# Designing a nanobody against a DUF2769 domain protein

The starting design is a 126-residue nanobody modelled against a DUF2769 domain-containing protein from Candidatus Bathyarchaeota.

Target: MTTNKINKSLCICPTCPTYNECAKDNEELLYCVSGRSITCITKESGCICPACKIAENLGLTKDYFCVYGTEKKQRGLK

Starting nanobody: QVQLVESGGGLVQAGGSLRLSCAVSGRTDGILLSGWFRQAPGKEREFVATIYWDDGSTLYADSVKGRFTISRDTAKNMVFLQMNSLKIEDTALYYCAVFRYDGYYSSGYRYGKSYWGQGTQVTVSS

A model of the two together, with the target as the first chain:
Amino acid sequence: MTTNKINKSLCICPTCPTYNECAKDNEELLYCVSGRSITCITKESGCICPACKIAENLGLTKDYFCVYGTEKKQRGLK
Amino acid sequence: QVQLVESGGGLVQAGGSLRLSCAVSGRTDGILLSGWFRQAPGKEREFVATIYWDDGSTLYADSVKGRFTISRDTAKNMVFLQMNSLKIEDTALYYCAVFRYDGYYSSGYRYGKSYWGQGTQVTVSS
């Protein structure tokens, strides 16, 4: 893990149409790194992960990390 | 509140070009990035291109790399998509979007909202 290469201020999750008030109240961020939203996000309402510099810099190809979890989880086990 | 109005769509032959424009008005401070998405009938809306407002860096969907160019004019709050070498597969309703910060969490990180236009139709014929 190279967390010092991830500029957390570039996270666009809080501007995403799928991001809701529950996620905002819990200050959730960086689903592509930390995994899916446990308590807040259960529905797809539009995805902007392909527009995200963090996802691009990490080479990620999946989307809806907030709903389905990290790239590795989506690729290998689910 | 942010309002977006797209223009420049139309009918064009394959191999041709179109330039889309998006005028952004209202609360235009705090824009992080803007972009274009498209939706063909019966399909989910898909990412086309994005541009980060402050440094102008861009990202493109693989299907449009080398053919489409996104740009912005921060003084006029405009976003553009130059579409060259158009293919029948590019036919879709093209949406402009803006992703704007509204405030900060107690942790110091930002939160915000996305804003979307009504779309402009691009139709590519053979």

Numbering runs sequentially along each chain, without an antibody scheme. The nanobody's CDR2 loop sits against target A51, K53 and E56, while CDR3 stretches from target T15 and I48 to K24, E27 and L29. CDR1 touches target I12, and framework aromatics rest on target P17, I48, P50 and A51.

All structures and outcomes here are computed, and none has been tested experimentally. Each round mutates the incumbent, the best nanobody so far, and is compared with it.

## Round 1

Together, Y52->L, F99->S, S106->N and Y111->F are predicted to impair binding severely. In the incumbent, Y52 packs on target K53 and hydrogen-bonds to the backbone there and at A51, which leucine's side chain cannot do. The other positions engage target T15 and I48 (F99), E27 (S106) and K24 (Y111). The variant has no reliable placement, so blame cannot be apportioned.

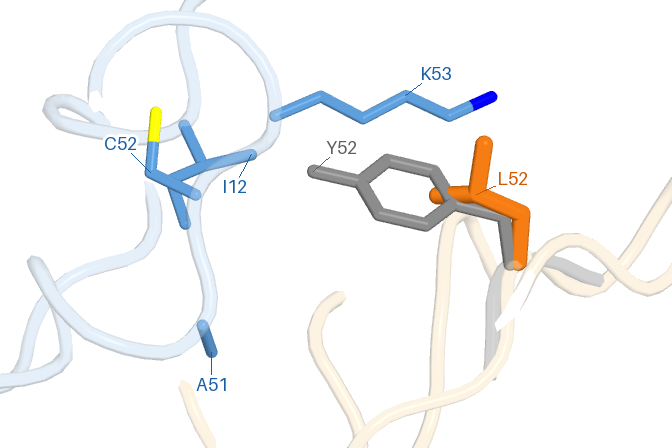
Y52->L, overlaid on the earlier pose near target A51 and K53, with the old side chain gray, the new orange and target residues blue. The close-ups each come from a single predicted structure, whose polar contacts are dashed; the text goes by what most predictions agree on, which may be fewer bonds.

## Round 2

F99->L leaves predicted affinity essentially unchanged, and the incumbent stays. Leucine preserves this CDR3 position's packing on target T15 and I48 and adds I12, suggesting that a hydrophobic side chain here need not be aromatic.

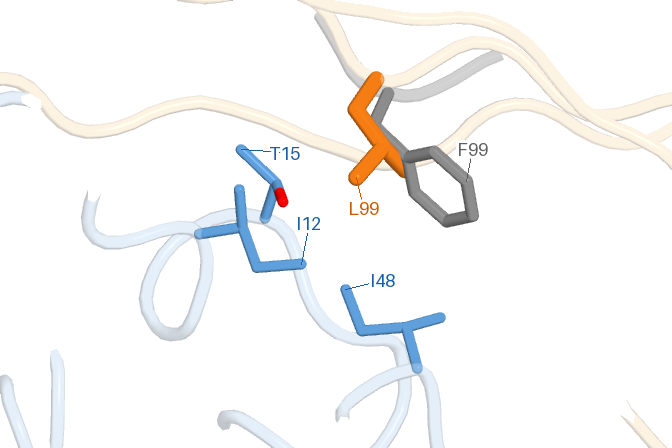
F99->L beside target I12, T15 and I48.

## Round 3

The calculation is indifferent to S106->N with S114->G, and neither is kept. These CDR3 positions lose their side-chain hydrogen bonds to target E27 and T15, respectively, but retain those made by their backbones. The serine hydroxyls appear dispensable.

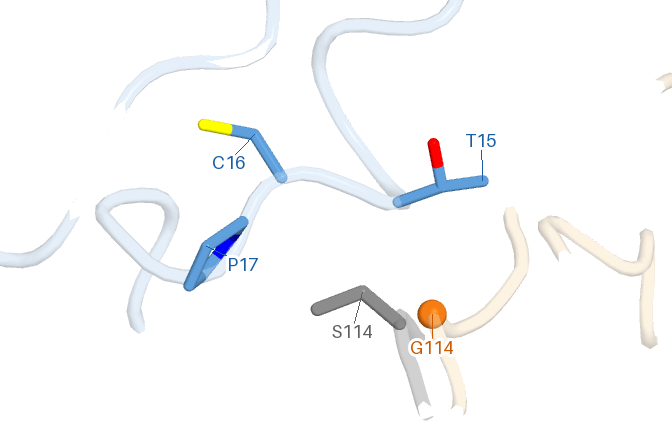
S114->G beside target T15, C16 and P17.

## Round 4

Y111->D is predicted to improve binding and gives a new incumbent. Tyrosine merely packs on target K24, whereas aspartate also forms a salt bridge with it. Charge pairing plausibly helps, but so might a wider CDR3 rearrangement: Y105 lets go of the target, while Y109 gains packing on target P14 and E27 and a hydrogen bond to Y19.

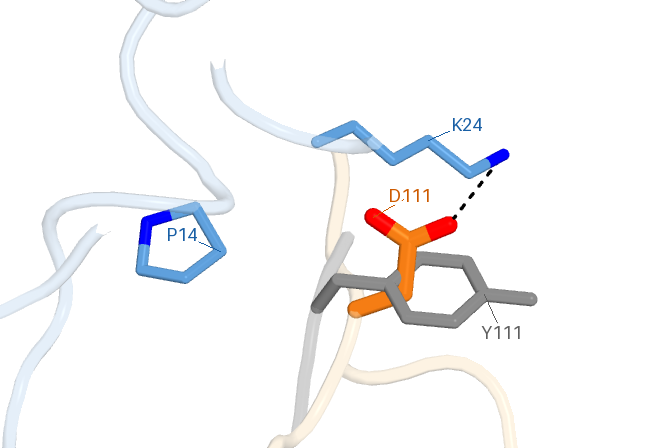
Y111->D beside target P14 and K24.

## Round 5

With F99->I, predicted affinity decreases. Isoleucine touches target I12 and T15 but misses I48, which phenylalanine and leucine both reach, and nanobody Y109 loses its hydrogen bond to target Y19. Branching close to the backbone may be the wrong shape for this site.

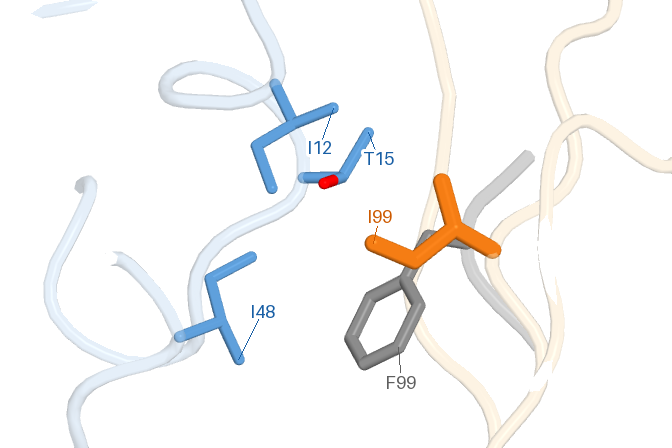
F99->I beside target I12, T15 and I48.

## Round 6

The combination of W53->P, G56->D, D111->G and K113->Y is disfavored by the calculation. Glycine cannot maintain D111's salt bridge to target K24. K113 only grazes the target and the two CDR2 positions have no lasting contact, though adding proline and removing glycine could strain that loop. With the pose uncertain, these explanations are tentative.

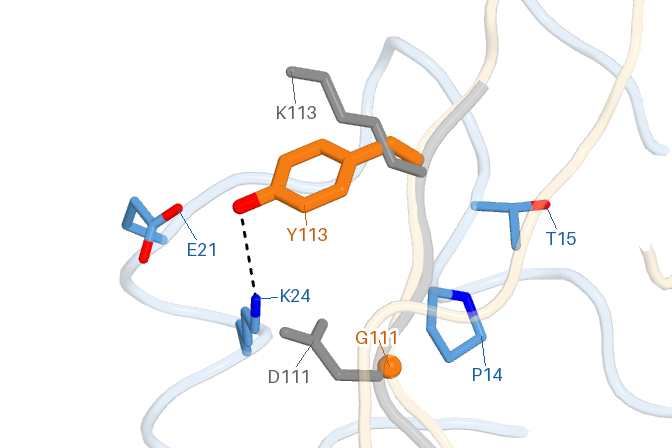
K113->Y and D111->G near target P14, T15, E21 and K24.

## Round 7

T50->G makes no appreciable difference to predicted binding and is not retained. Glycine gives up this CDR2 threonine's packing on target A51, so that contact seems to contribute little.

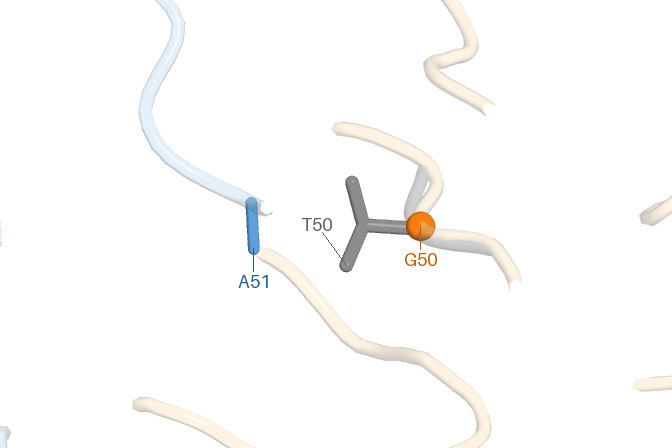
T50->G beside target A51.

## Round 8

Predicted affinity decreases sharply with D29->S, W53->P, G56->D and K113->D, and no dependable pose emerges. Only K113 touched the target at all, brushing P14 and T15, so lost contacts do not explain the result. The CDR2 pair shared with round 6 again raises the possibility of a distorted loop.

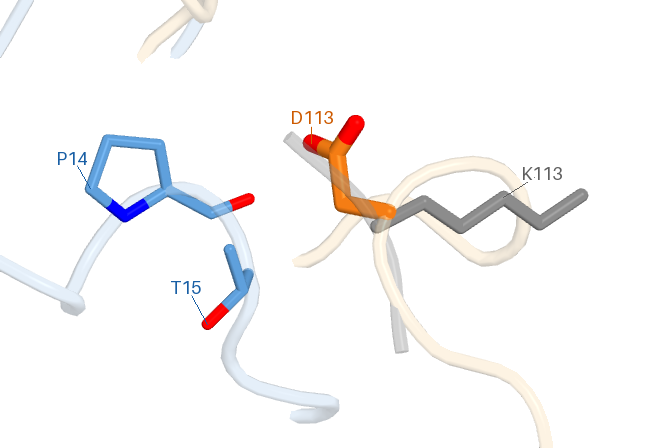
K113->D, overlaid on the earlier pose near target P14 and T15.

## Round 9

The calculation favors L33->F, Y105->K, Y109->F and D111->T, and all four enter the incumbent. In CDR1, F33 packs on target I12 and A51, which leucine scarcely reached. Where Y105 was disengaged, K105 forms a salt bridge with target E27 and hydrogen-bonds to the backbone of K24 and D25, a good match for its positive amine.

F109 still packs on target P14, E27 and L29, without the bond to Y19. T111 rests on target K24 but surrenders the salt bridge. The gains apparently outweigh these losses, although no single mutation can be credited.

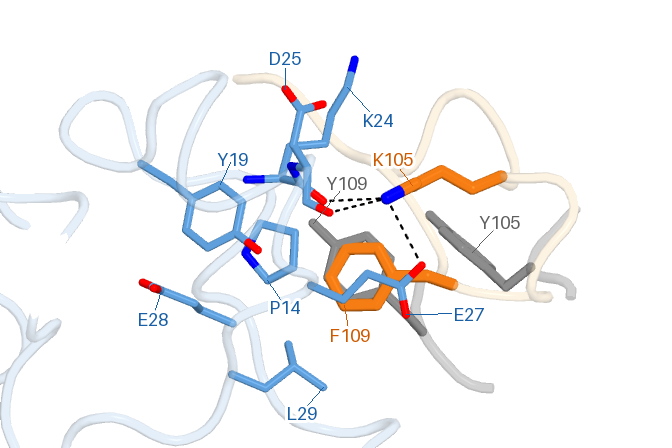
Y109->F and Y105->K among target P14, Y19, K24, D25, E27 and L29.

## Round 10

F33->K, Y52->N, D55->V and G112->S are strongly disfavored by the calculation. Lysine brings charge to the position that packed on hydrophobic target I12 and A51. Y52's ring and D55's salt bridge, both engaging target K53, are removed, and G112 gains a side chain near target P14 and T15. Any of these could explain why the variant finds no convincing pose.

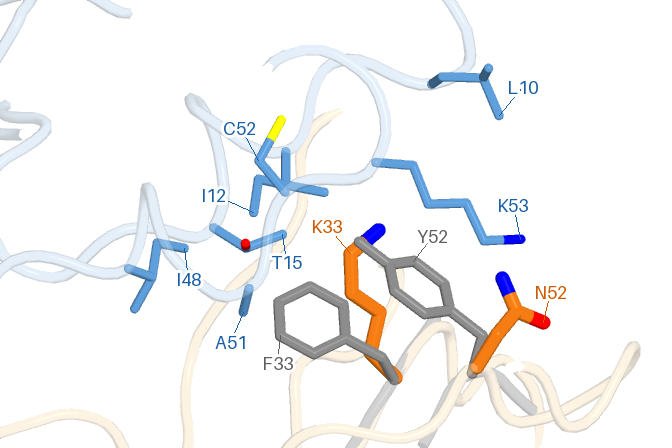
F33->K and Y52->N, overlaid on the earlier pose near target I12, A51 and K53.

## Round 11

G112->Q alone is predicted to impair binding severely. This CDR3 glycine only skims target P14 and T15, yet replacing it leaves the complex without a reliable arrangement. There may be no room for a side chain, or the loop may need a backbone conformation that glycine adopts most easily.

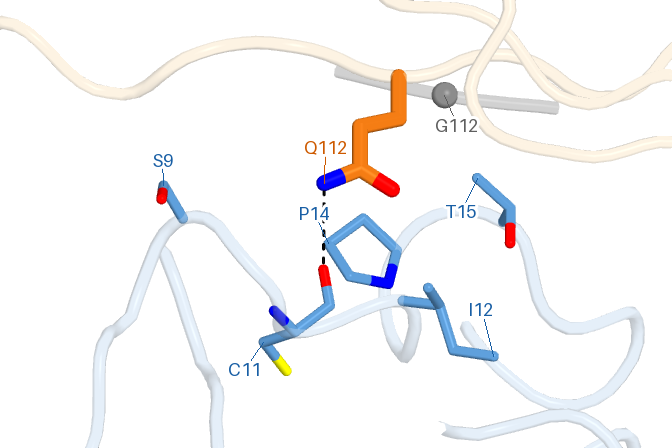
G112->Q near target I12, P14 and T15.

## Round 12

With F33->V, T50->M, L59->Y and F109->K, predicted affinity decreases greatly. V33 no longer reaches target I12 or A51, and K109 keeps target E27 but loses P14 and L29. In CDR2, M50 adds packing on target I48 and Y59 a hydrogen bond to target E56, while S57 loses its bond to target K53. The additions seemingly cannot make up for the lost aromatic packing.

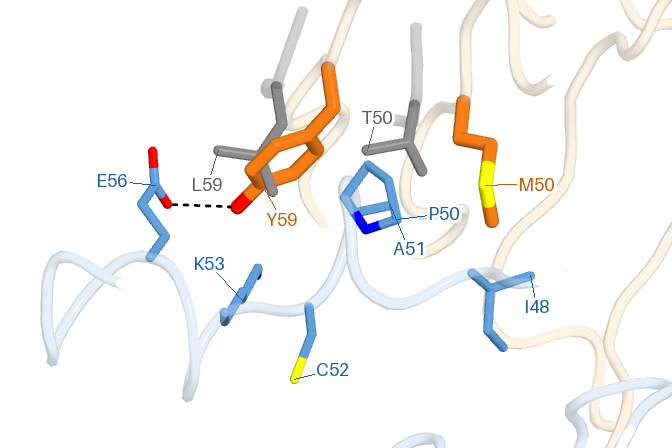
L59->Y and T50->M near target I48, A51, K53 and E56.

## Round 13

The set T50->G, Y52->I, Y101->I and F109->Y is heavily disfavored by the calculation and yields no trustworthy pose. Glycine 50 and tyrosine 109 were tolerated earlier, so suspicion falls on the isoleucines. Neither side chain can hydrogen-bond, as Y52 did to the backbone of target A51 and K53, and Y101 to that of target C11.

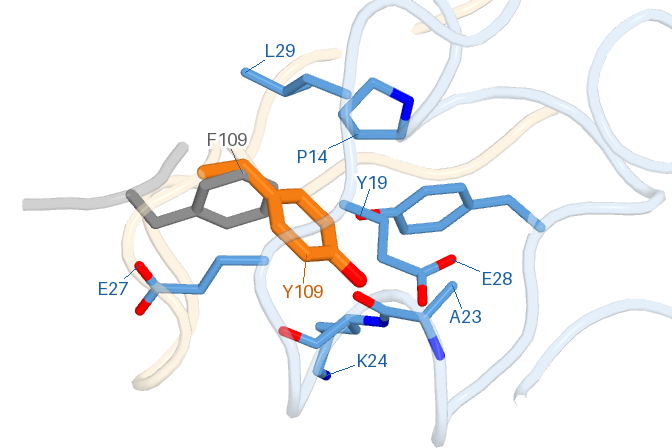
F109->Y, overlaid on the earlier pose near target P14, Y19, E27 and L29.

## Round 14

K105->Y, F109->Y, T111->S and K113->Y are predicted to impair binding markedly. Y105 packs broadly and hydrogen-bonds to target Y19, but lacks lysine's salt bridge to E27 and bonds to the K24 and D25 backbone. Y109 shifts from target P14 and E27 toward K8, and Y113 packs on target K24 as S111 recedes. Extra aromatic contact appears a poor substitute for the previous arrangement.

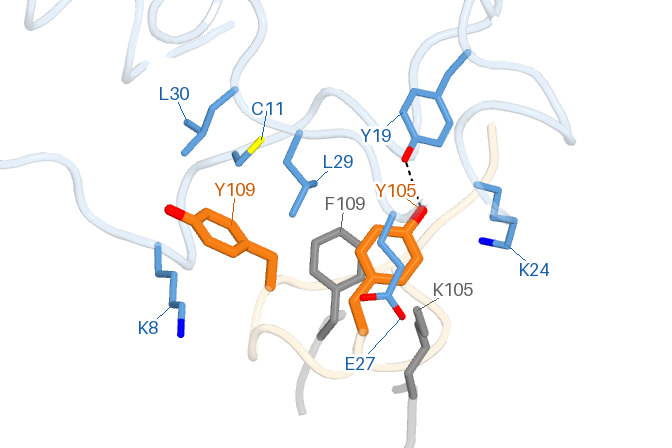
K105->Y and F109->Y near target K8, Y19, K24, E27 and L29, with the old nanobody overlaid on the new pose.

## Round 15

D55->I with R110->I brings a large decrease in predicted affinity, and the pose becomes uncertain. R110 only brushed target P14, whereas D55 paired with target K53. Losing that salt bridge is the simplest explanation, though an effect on CDR3 shape is also possible.

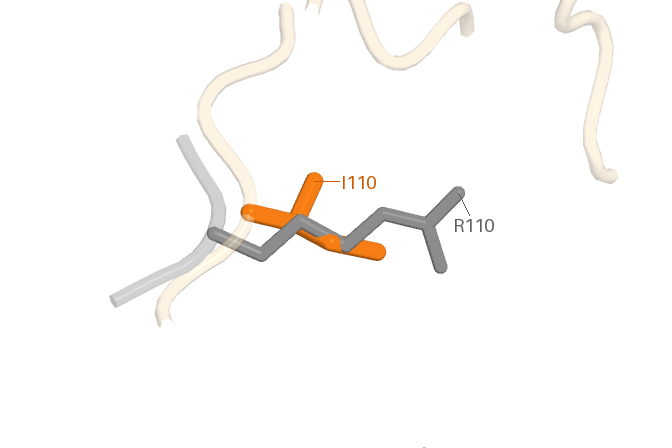
R110->I, overlaid on the earlier pose, with no target residue close enough to draw.

## Round 16

The calculation disfavors L59->N with F99->N. N59 keeps target A51 but loses E56. N99 hydrogen-bonds to target T15 yet, like isoleucine before it, fails to reach I48. Polar bonds may not replace that hydrophobic contact.

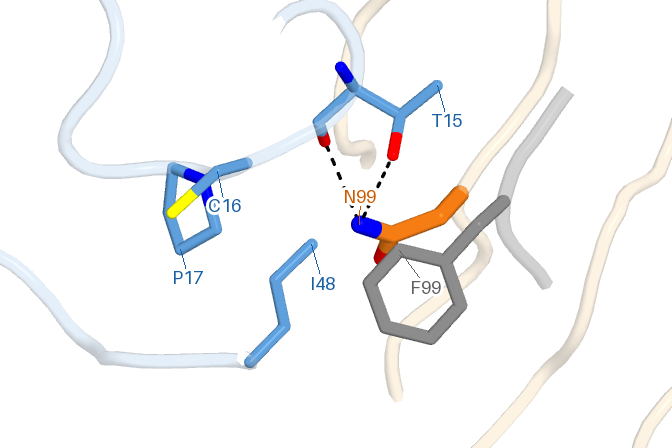
F99->N near target T15, P17 and I48.

## Round 17

When L59->N accompanies Y101->W, predicted affinity increases, and both join the incumbent. N59 trades leucine's contact with target E56 for packing on P50 and a hydrogen bond to its backbone. W101 gives up the bond to target C11, but its larger ring extends the packing from T15 to I12 and P14. Nanobody F33 also reaches target I48. Neither mutation is tested alone, but this result points toward F99->N as the liability in round 16.

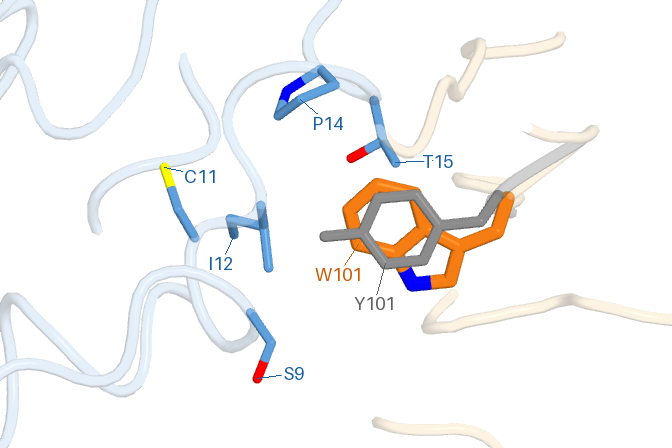
Y101->W near target C11, I12, P14 and T15.

## What the target wants

The round 17 design is the overall best, with a confidently modelled interface and much stronger predicted binding than the start. It carries L33->F, L59->N, Y101->W, Y105->K, Y109->F and Y111->T, the last by way of aspartate.

Final nanobody: QVQLVESGGGLVQAGGSLRLSCAVSGRTDGILFSGWFRQAPGKEREFVATIYWDDGSTNYADSVKGRFTISRDTAKNMVFLQMNSLKIEDTALYYCAVFRWDGYKSSGFRTGKSYWGQGTQVTVSS

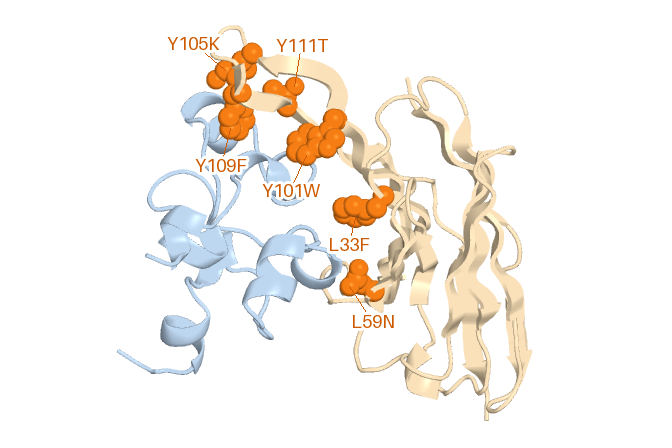
The final complex, with the target pale blue, the nanobody pale orange and side chains that differ from the start as orange spheres.

The predictions favor large hydrophobic side chains over target I12, P14, T15, I48, A51 and L29, supplied by nanobody F33, F99, W101 and F109. At position 99, phenylalanine or leucine reaches target I48, while the disfavored isoleucine and asparagine do not.

Around this surface, the favored design matches charges, with K105 against target E27 and D55 against target K53. Y52 and N59 hydrogen-bond to the target backbone, and aspartate or threonine at 111 can face target K24. Much of this evidence comes from combined mutations, so individual contributions remain inferred.

The predictions tolerate losing the side-chain contacts of nanobody T50, S106 and S114. They argue against replacing Y52 or D55, putting small or charged residues at 33, combining proline 53 with aspartate 56, or adding a side chain at G112, which matters despite its slight contact with the target.